The binder covered a helical surface on a molecular chaperone from Idiomarinaceae, where exposed hydrophobic side chains lay among charged and polar ones. The binder was a helical miniprotein of 86 residues.

Target sequence: MKTTVTAVAAATALMAGAAQAQQKIGVVDMMQIFQELPQREQISQKLQDEFEPRFQEMRQLEQKVQELRQKQERDQSIMSEQEKTQLNRQLEQVVAEAQLKNKALQEDTRRRQAEERNKLLGDVQQAINAIADAEGYDIVLQSNAVAFIKKDADLSDEVVERMKGGQ

Starting binder sequence: MSEESSERLFENLKRLARFNLELRREESDDDDDDDDDEDEMLEELLAAFESRQKKKAKKSGTPGFDFWDLLEIYLDHQDRLDKINS

The predicted pose of the binder on its target:
Amino acid sequence: MKTTVTAVAAATALMAGAAQAQQKIGVVDMMQIFQELPQREQISQKLQDEFEPRFQEMRQLEQKVQELRQKQERDQSIMSEQEKTQLNRQLEQVVAEAQLKNKALQEDTRRRQAEERNKLLGDVQQAINAIADAEGYDIVLQSNAVAFIKKDADLSDEVVERMKGGQ
Amino acid sequence: MSEESSERLFENLKRLARFNLELRREESDDDDDDDDDEDEMLEELLAAFESRQKKKAKKSGTPGFDFWDLLEIYLDHQDRLDKINS
Repeated sequence: MKTTVTAVAAATALMAGAAQAQQKIGVVDMMQIFQELPQREQISQKLQDEFEPRFQEMRQLEQKVQELRQKQERDQSIMSEQEKTQLNRQLEQVVAEAQLKNKALQEDTRRRQAEERNKLLGDVQQAINAIADAEGYDIVLQSNAVAFIKKDADLSDEVVERMKGGQ
Repeated sequence: MSEESSERLFENLKRLARFNLELRREESDDDDDDDDDEDEMLEELLAAFESRQKKKAKKSGTPGFDFWDLLEIYLDHQDRLDKINS
């Protein structure tokens, strides 16, 4: 009779061990999260305040180039060679200034947007880590790494809600 | 950002993108076939952006873009131009 009880206990232990081997896998859609975060609007306003004066400066340079080109087209037949040369020098000077400032603006906007994106990514990662710890997820994948997820494995909405709560 | 500010900012972006094409043409001695392709690329990019913003606005009921979206378009346009000239 002892051998029969031992066999049942061993089978029960094996079934319990198999259940503990399961991993809990979640998935996040980073694009969805970024589109839905309220923090993005705050960052957007911050960048607008920072760069709008420089975009306005570029618009003023564009208007000046247009004015000089229109004068060149309108008045070329009545201008002296000295007047033509002076107008062309003015145009070249404004174009050179615009080229320089446009390149600097492109570089600065690229850098600043990347910096703000990386900060926001860090905050999202912290929210993912907190949710994974609280809910017992072992692995969280990005949605582009999977062909299919069940709805209850998709953590994207929960990440957004945690971020709204002041993460 | 208000709806009116968003529309003004988008129009300003379109003018700046066209001006940037002019500035690149002034820097380059090449003034032939690439000009038509660059103009078409810009118009396609702006049309795709407008379509995306209309879809976003219908979903939310507010203006569908902010300054971040405008920077993405501006920088995407610059990156495409750099590929053409490289």

The binder's first helix lay across the target's Phe55, Met58 and Ala98 and reached Arg69. Its third helix ran from the target's Arg40 and Ser44 toward Thr109 and Arg110. All structures and binding effects described here were predicted by computation, not measured. Every substitution was in the binder, and each mutant was built on the running best and compared with it.

## Mutant 1: Ser5Arg and Trp68Leu

According to the prediction, Ser5Arg with Trp68Leu made the binder better at holding the target. In the first helix, Ser5 had lacked a steady partner, whereas arginine packed against the target's Gln48 and Glu52 and formed salt bridges with Asp49 and Glu52. In the third helix, Leu68 gave up tryptophan's contacts with the target's Leu47, Gln113, Glu116 and Arg117 but stayed against Arg40, Ile43 and Ser44. The new charge pairing plausibly helped, though neither substitution was tested alone. Both were carried forward as the running best.

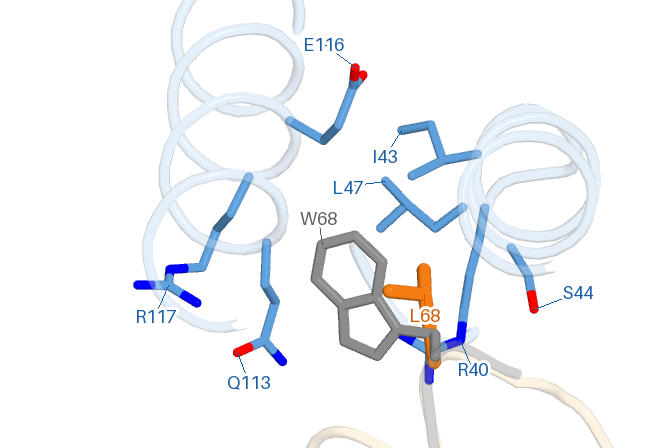
Trp68Leu is shown near the target's Arg40, Ile43 and Ser44, with the old side chain gray, the new one orange and target residues blue. Throughout, dashed lines are the polar contacts of just the one model drawn; the text goes by what most predictions agree on, which may be fewer bonds.

## Mutant 2: Phe19Tyr and Glu27His

Grafting Phe19Tyr and Glu27His onto the running best greatly loosened its predicted grip. Phe19, in the first helix, had packed against the target's Met58, Leu61, Glu62, Val65 and Ala98. Tyrosine lost Met58 and Leu61, perhaps because its hydroxyl suited that oily patch poorly. His27 also only grazed the target's Gln99, on which glutamate had rested.

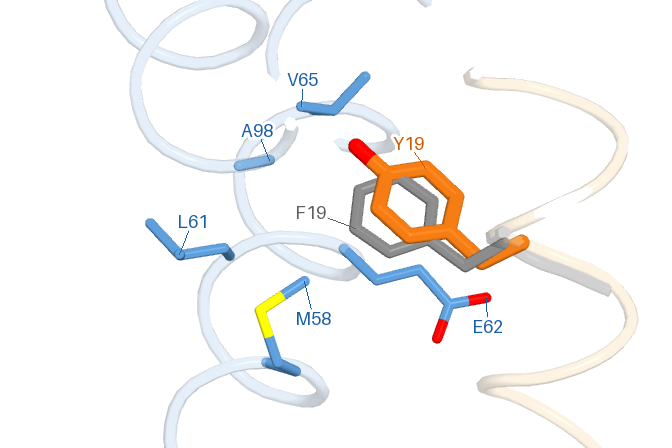
Phe19Tyr is shown with the target's Met58, Leu61, Glu62, Val65 and Ala98.

## Mutant 3: Glu22Asp and Leu68Asn

For the Glu22Asp and Leu68Asn mutant, the computed affinity declined sharply. Position 22, in the first helix, hardly reached the target's Arg69 with either acid. Asn68 gained a backbone hydrogen bond with the target's Gln113 but lost leucine's packing on Arg40 and Ile43, suggesting that this site preferred a nonpolar side chain.

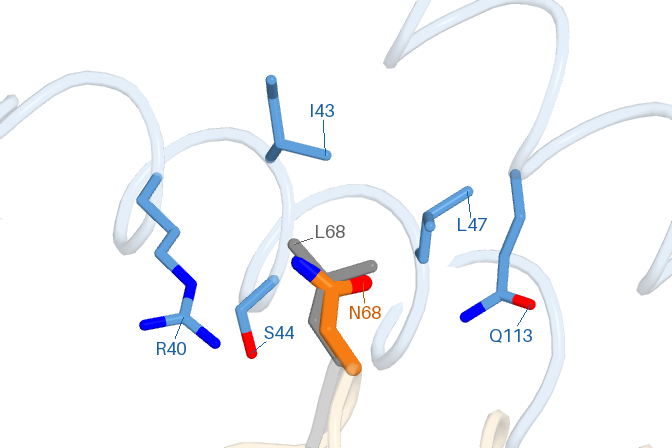
Leu68Asn is shown with the target's Arg40, Ile43, Ser44 and Gln113.

## Mutant 4: Leu23Tyr and Leu71Phe

With Leu23Tyr and Leu71Phe, modelled engagement of the target waned greatly. Leu23, in the first helix, had nestled against the target's Ala98, Gln99 and Asn102. Tyrosine lay on Val65 and Val95 instead, and the binder's neighboring Phe19 lost Met58 and Leu61, as though the larger ring had unseated it. In the third helix, Phe71 kept the target's Thr109 but exchanged Gln113 for Phe55.

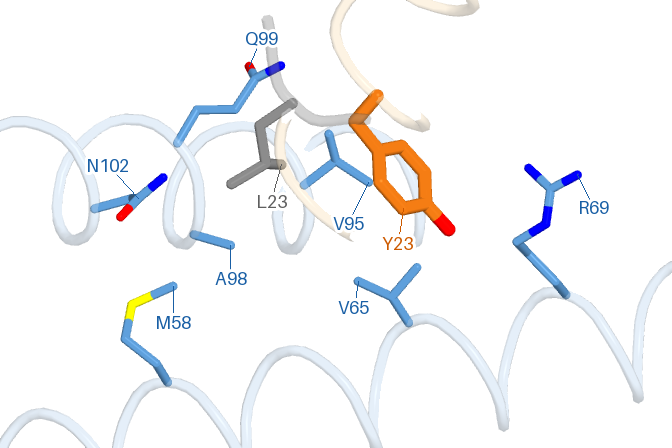
Leu23Tyr is shown with the target's Val65, Val95, Ala98, Gln99 and Asn102.

## Mutant 5: Glu22Tyr and Asp69Leu

Glu22Tyr with Asp69Leu amounted to a predicted loss for binding. Tyr22 packed on the target's Val65 and Arg69, where glutamate had made little contact. In the third helix, however, leucine could not replace the salt bridge from the binder's Asp69 to the target's Arg40, a loss that may have outweighed the added packing.

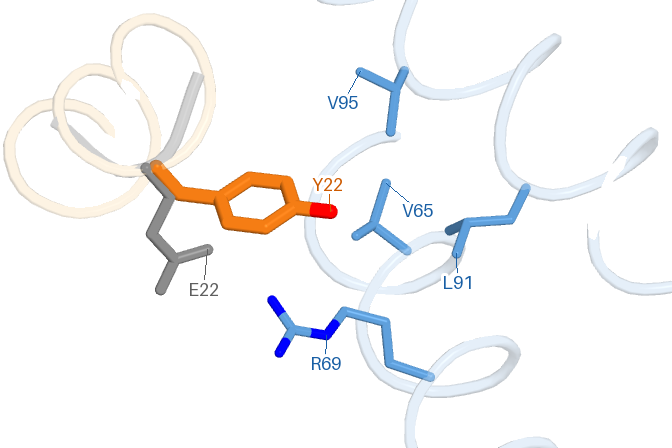
Glu22Tyr is shown with the target's Val65, Arg69, Leu91 and Val95.

## Mutant 6: Leu23Ala and Leu71Phe

With Leu23Ala and Leu71Phe installed, the binder was expected to be far inferior. No reliable bound arrangement emerged, so the new contacts could not be read. Alanine was presumably too short to cover the target's Ala98, Gln99 and Asn102 as leucine had, but Phe71 may also have contributed.

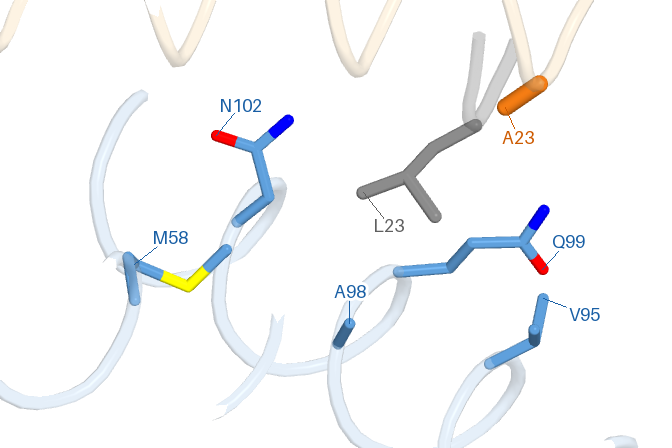
Leu23Ala is shown with the target's Ala98, Gln99 and Asn102.

## Mutant 7: Arg15Phe and Leu23Ile

Arg15Phe with Leu23Ile was predicted to make the binder worse at holding the target. Arg15, in the first helix, had formed a salt bridge with the target's Glu62 while lying close to the like charge of Arg59. Phenylalanine packed on both and on Met58. Ile23 kept leucine's partners, while the binder's Leu9 and Leu13 slipped off the target's Phe55. The contacts at the substituted positions did not clearly explain the decline.

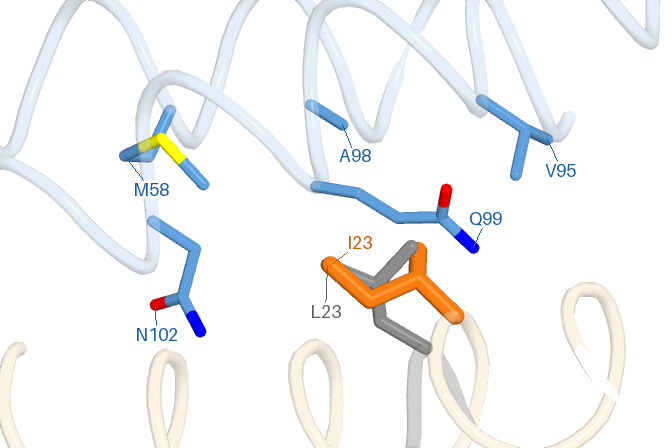
Leu23Ile is shown with the target's Ala98, Gln99 and Asn102.

## Mutant 8: Arg15Asp and Leu23Lys

Introducing Arg15Asp and Leu23Lys loosened the modelled grip severely. Asp15 paired with the target's Arg59 but now faced the like charge of Glu62, trading one repulsion for another. Lys23 packed only on the target's Gln99, and the binder's Phe19 again lost Met58 and Leu61. A charged side chain seemed ill suited to leucine's seat.

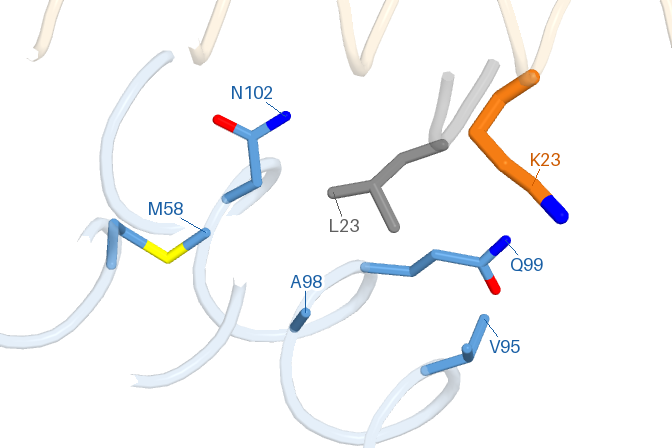
Leu23Lys is shown with the target's Met58, Ala98, Gln99 and Asn102.

## Mutant 9: Glu27Gln and Leu71Val

For the Glu27Gln and Leu71Val mutant, the predicted affinity declined. Gln27 still rested on the target's Gln99, and Val71 on Thr109 and Gln113, so local contacts offered little explanation. Losses elsewhere, including the hydrogen bond from the binder's Asn20 to the target's Gln106, hinted at a subtle shift in fit.

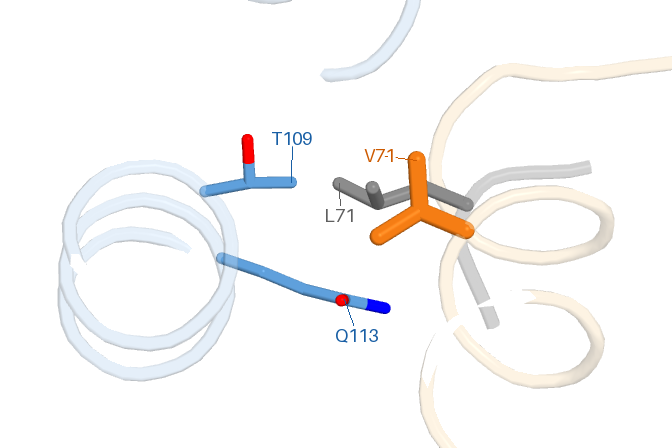
Leu71Val is shown with the target's Thr109 and Gln113.

## Mutant 10: Arg15Glu and Glu26Gln

With Arg15Glu and Glu26Gln, computed engagement persisted essentially unchanged. Glu15 packed on the target's Arg59, giving up the salt bridge to Glu62 but removing the clash of positive charges. Further along the first helix, Gln26 replaced a salt bridge to the target's Arg69 with a hydrogen bond and left Val95. Either both bridges were dispensable or the effects offset each other. The running best was retained.

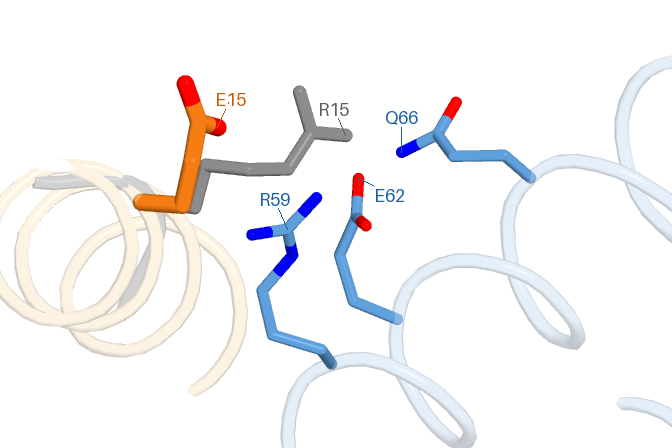
Arg15Glu is shown with the target's Arg59, Glu62 and Gln66.

## Mutant 11: Met1Ser and Leu23Tyr

Met1Ser with Leu23Tyr registered as a loss for predicted binding. At the binder's amino terminus, serine gave up methionine's packing on the target's Gln48. Tyr23 again abandoned leucine's site, this time touching the target's Val95 and hydrogen bonding to Arg69, while the binder's Phe19 lost Met58 and Leu61. That recurrence strengthened the inference that tyrosine disturbed its neighbor.

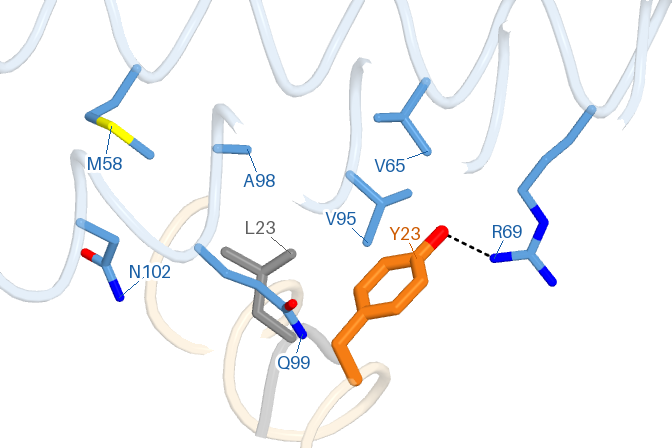
Leu23Tyr is shown with the target's Met58, Arg69, Val95 and Ala98.

## Mutant 12: Arg8Val and Leu23Ala

Carrying Arg8Val and Leu23Ala, the binder proved far inferior in the prediction. Val8, in the first helix, lost arginine's salt bridge with the target's Glu52 and found no lasting partner. Ala23 merely brushed the target's Gln99, leaving Ala98 and Asn102. Both substitutions removed contacts, so either could have driven the decline.

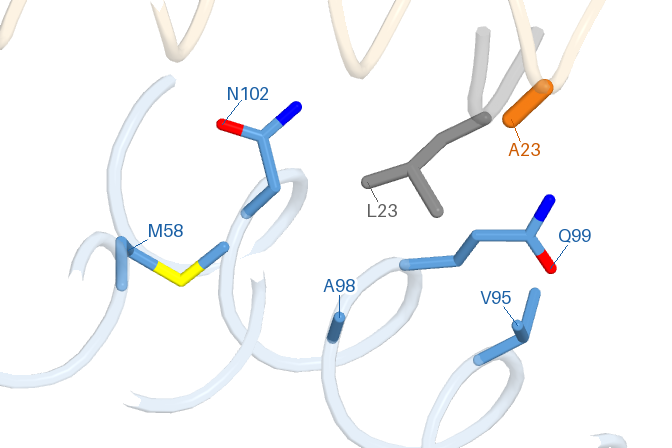
Leu23Ala is shown with the target's Ala98, Gln99 and Asn102.

## Mutant 13: Leu9Asp and Asp82Pro

According to the prediction, Leu9Asp with Asp82Pro left the binder worse at holding the target. Asp9, in the first helix, exchanged packing on the target's Gln48 and Phe55 for a hydrogen bond to Gln48. Pro82 lost aspartate's salt bridge with the target's Arg110 and, lacking a backbone amide hydrogen, may have frayed the end of the third helix.

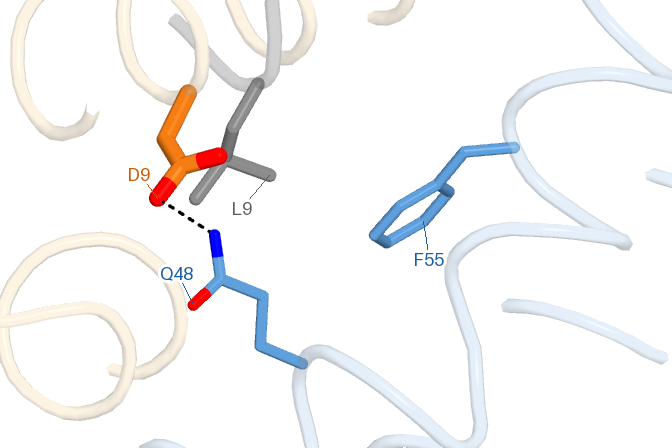
Leu9Asp is shown with the target's Gln48 and Phe55.

## Mutant 14: Met1Ser and Arg5Tyr

Adding Met1Ser and Arg5Tyr to the running best loosened its computed grip. Ser1 again lost the target's Gln48. Tyr5 preserved packing on the target's Gln48 and Glu52, but offered a hydrogen bond to Asp49 in place of arginine's salt bridges. This was consistent with the acidic patch favoring a positive charge, although Met1Ser might have shared the cost.

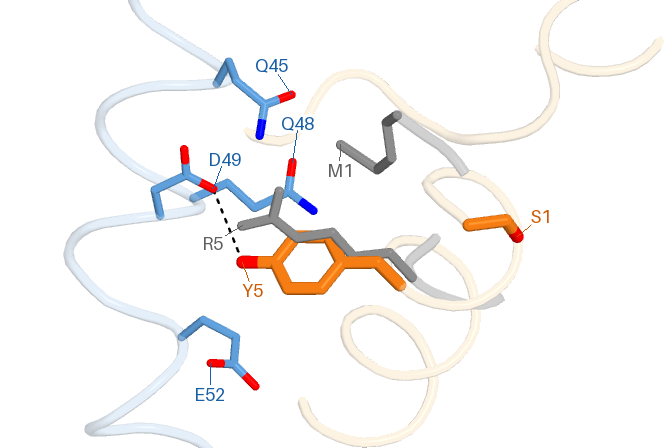
Arg5Tyr and Met1Ser are shown with the target's Gln45, Gln48, Asp49 and Glu52.

## Mutant 15: Phe19Val and Glu72Tyr

For the Phe19Val and Glu72Tyr mutant, the expected affinity fell steeply. Val19 kept only the target's Glu62, losing Met58, Leu61, Val65 and Ala98. Position 72, in the third helix, scarcely met the target's Gln113 before or after. The loss of the broad aromatic ring at 19 was therefore the likelier cause.

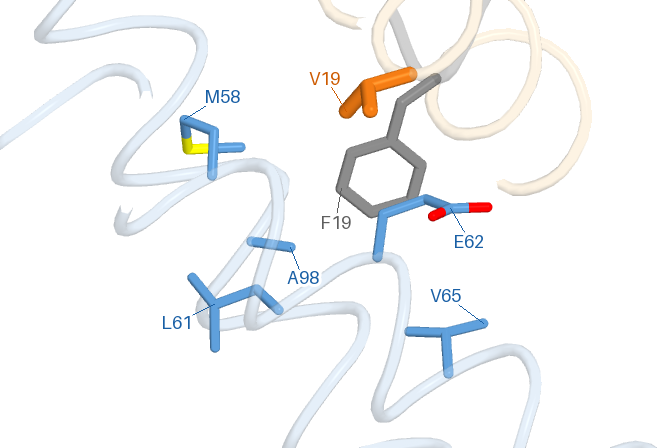
Phe19Val is shown with the target's Met58, Leu61, Glu62, Val65 and Ala98.

## Mutant 16: Leu13Phe and Arg15Phe

With Leu13Phe and Arg15Phe, predicted engagement of the target intensified. Phe13, in the first helix, packed on the target's Phe55 as leucine had, now ring against ring. Phe15 gave up the salt bridge to the target's Glu62 but lay across Met58, Arg59 and Glu62 without charge repulsion. Nearby, the binder's Glu11 and Asn12 gained hydrogen bonds to the target's Arg59 and Glu52, respectively. Because Arg15Phe had fared worse alongside Leu23Ile, the gain could be credited only to the pair. Both substitutions were carried forward.

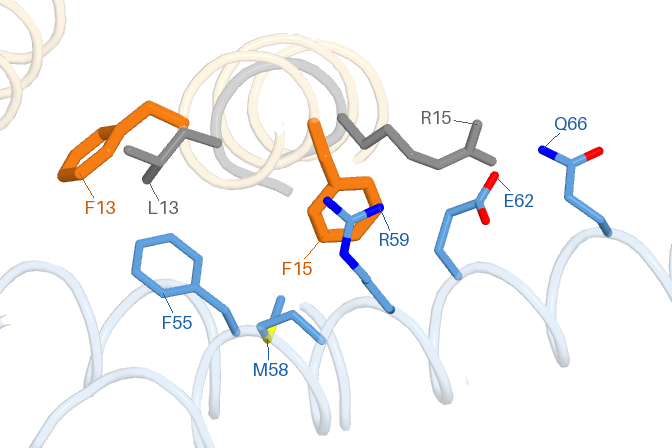
Arg15Phe and Leu13Phe are shown with the target's Phe55, Met58, Arg59 and Glu62.

## What the target favored

The best design overall combined Ser5Arg, Leu13Phe, Arg15Phe and Trp68Leu. It was predicted to bind far better than the starting design, with a confidently modelled interface.

Final binder sequence: MSEERSERLFENFKFLARFNLELRREESDDDDDDDDDEDEMLEELLAAFESRQKKKAKKSGTPGFDFLDLLEIYLDHQDRLDKINS

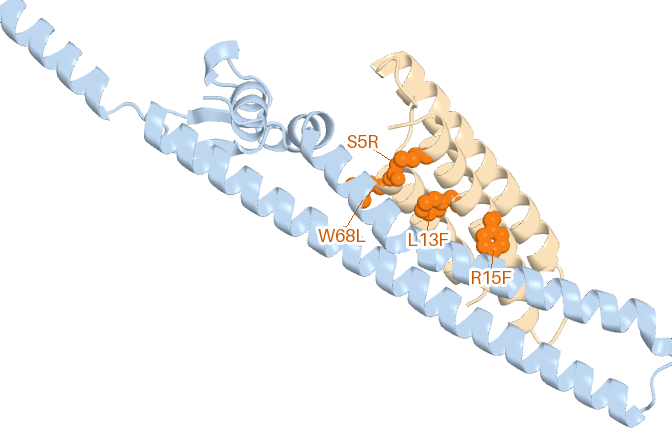
The whole final complex is shown with the target pale blue, the binder pale orange and the side chains that differ from the start as orange spheres.

The predictions favored a hydrophobic face on the binder's first helix. Phe13 and Leu16 covered the target's Phe55, Phe15 and Phe19 lay against Met58 and Glu62, and Leu23 fitted against Ala98, Gln99 and Asn102. Positions 19 and 23 appeared the most exacting: every mutant that altered either fared worse, though always with a second substitution present. Position 15, between opposite target charges, seemed more tolerant.

On the third helix, the predictions favored keeping nonpolar side chains, with Phe67 against the target's Leu47, Phe51 and Phe55, Leu68 against Ile43, and Leu71 against Thr109. Around this packing, the preferred design matched the target's charges, placing Arg5 by Asp49, Asp66 and Asp69 by Arg40, and Asp79 by Arg110.

The predictions argued against shrinking Phe19 or giving it a hydroxyl, and against a smaller, bulkier, beta-branched or charged residue at 23. They also discouraged polar replacements for the binder's Leu9 and Leu68, and removing its charges at 5 and 69.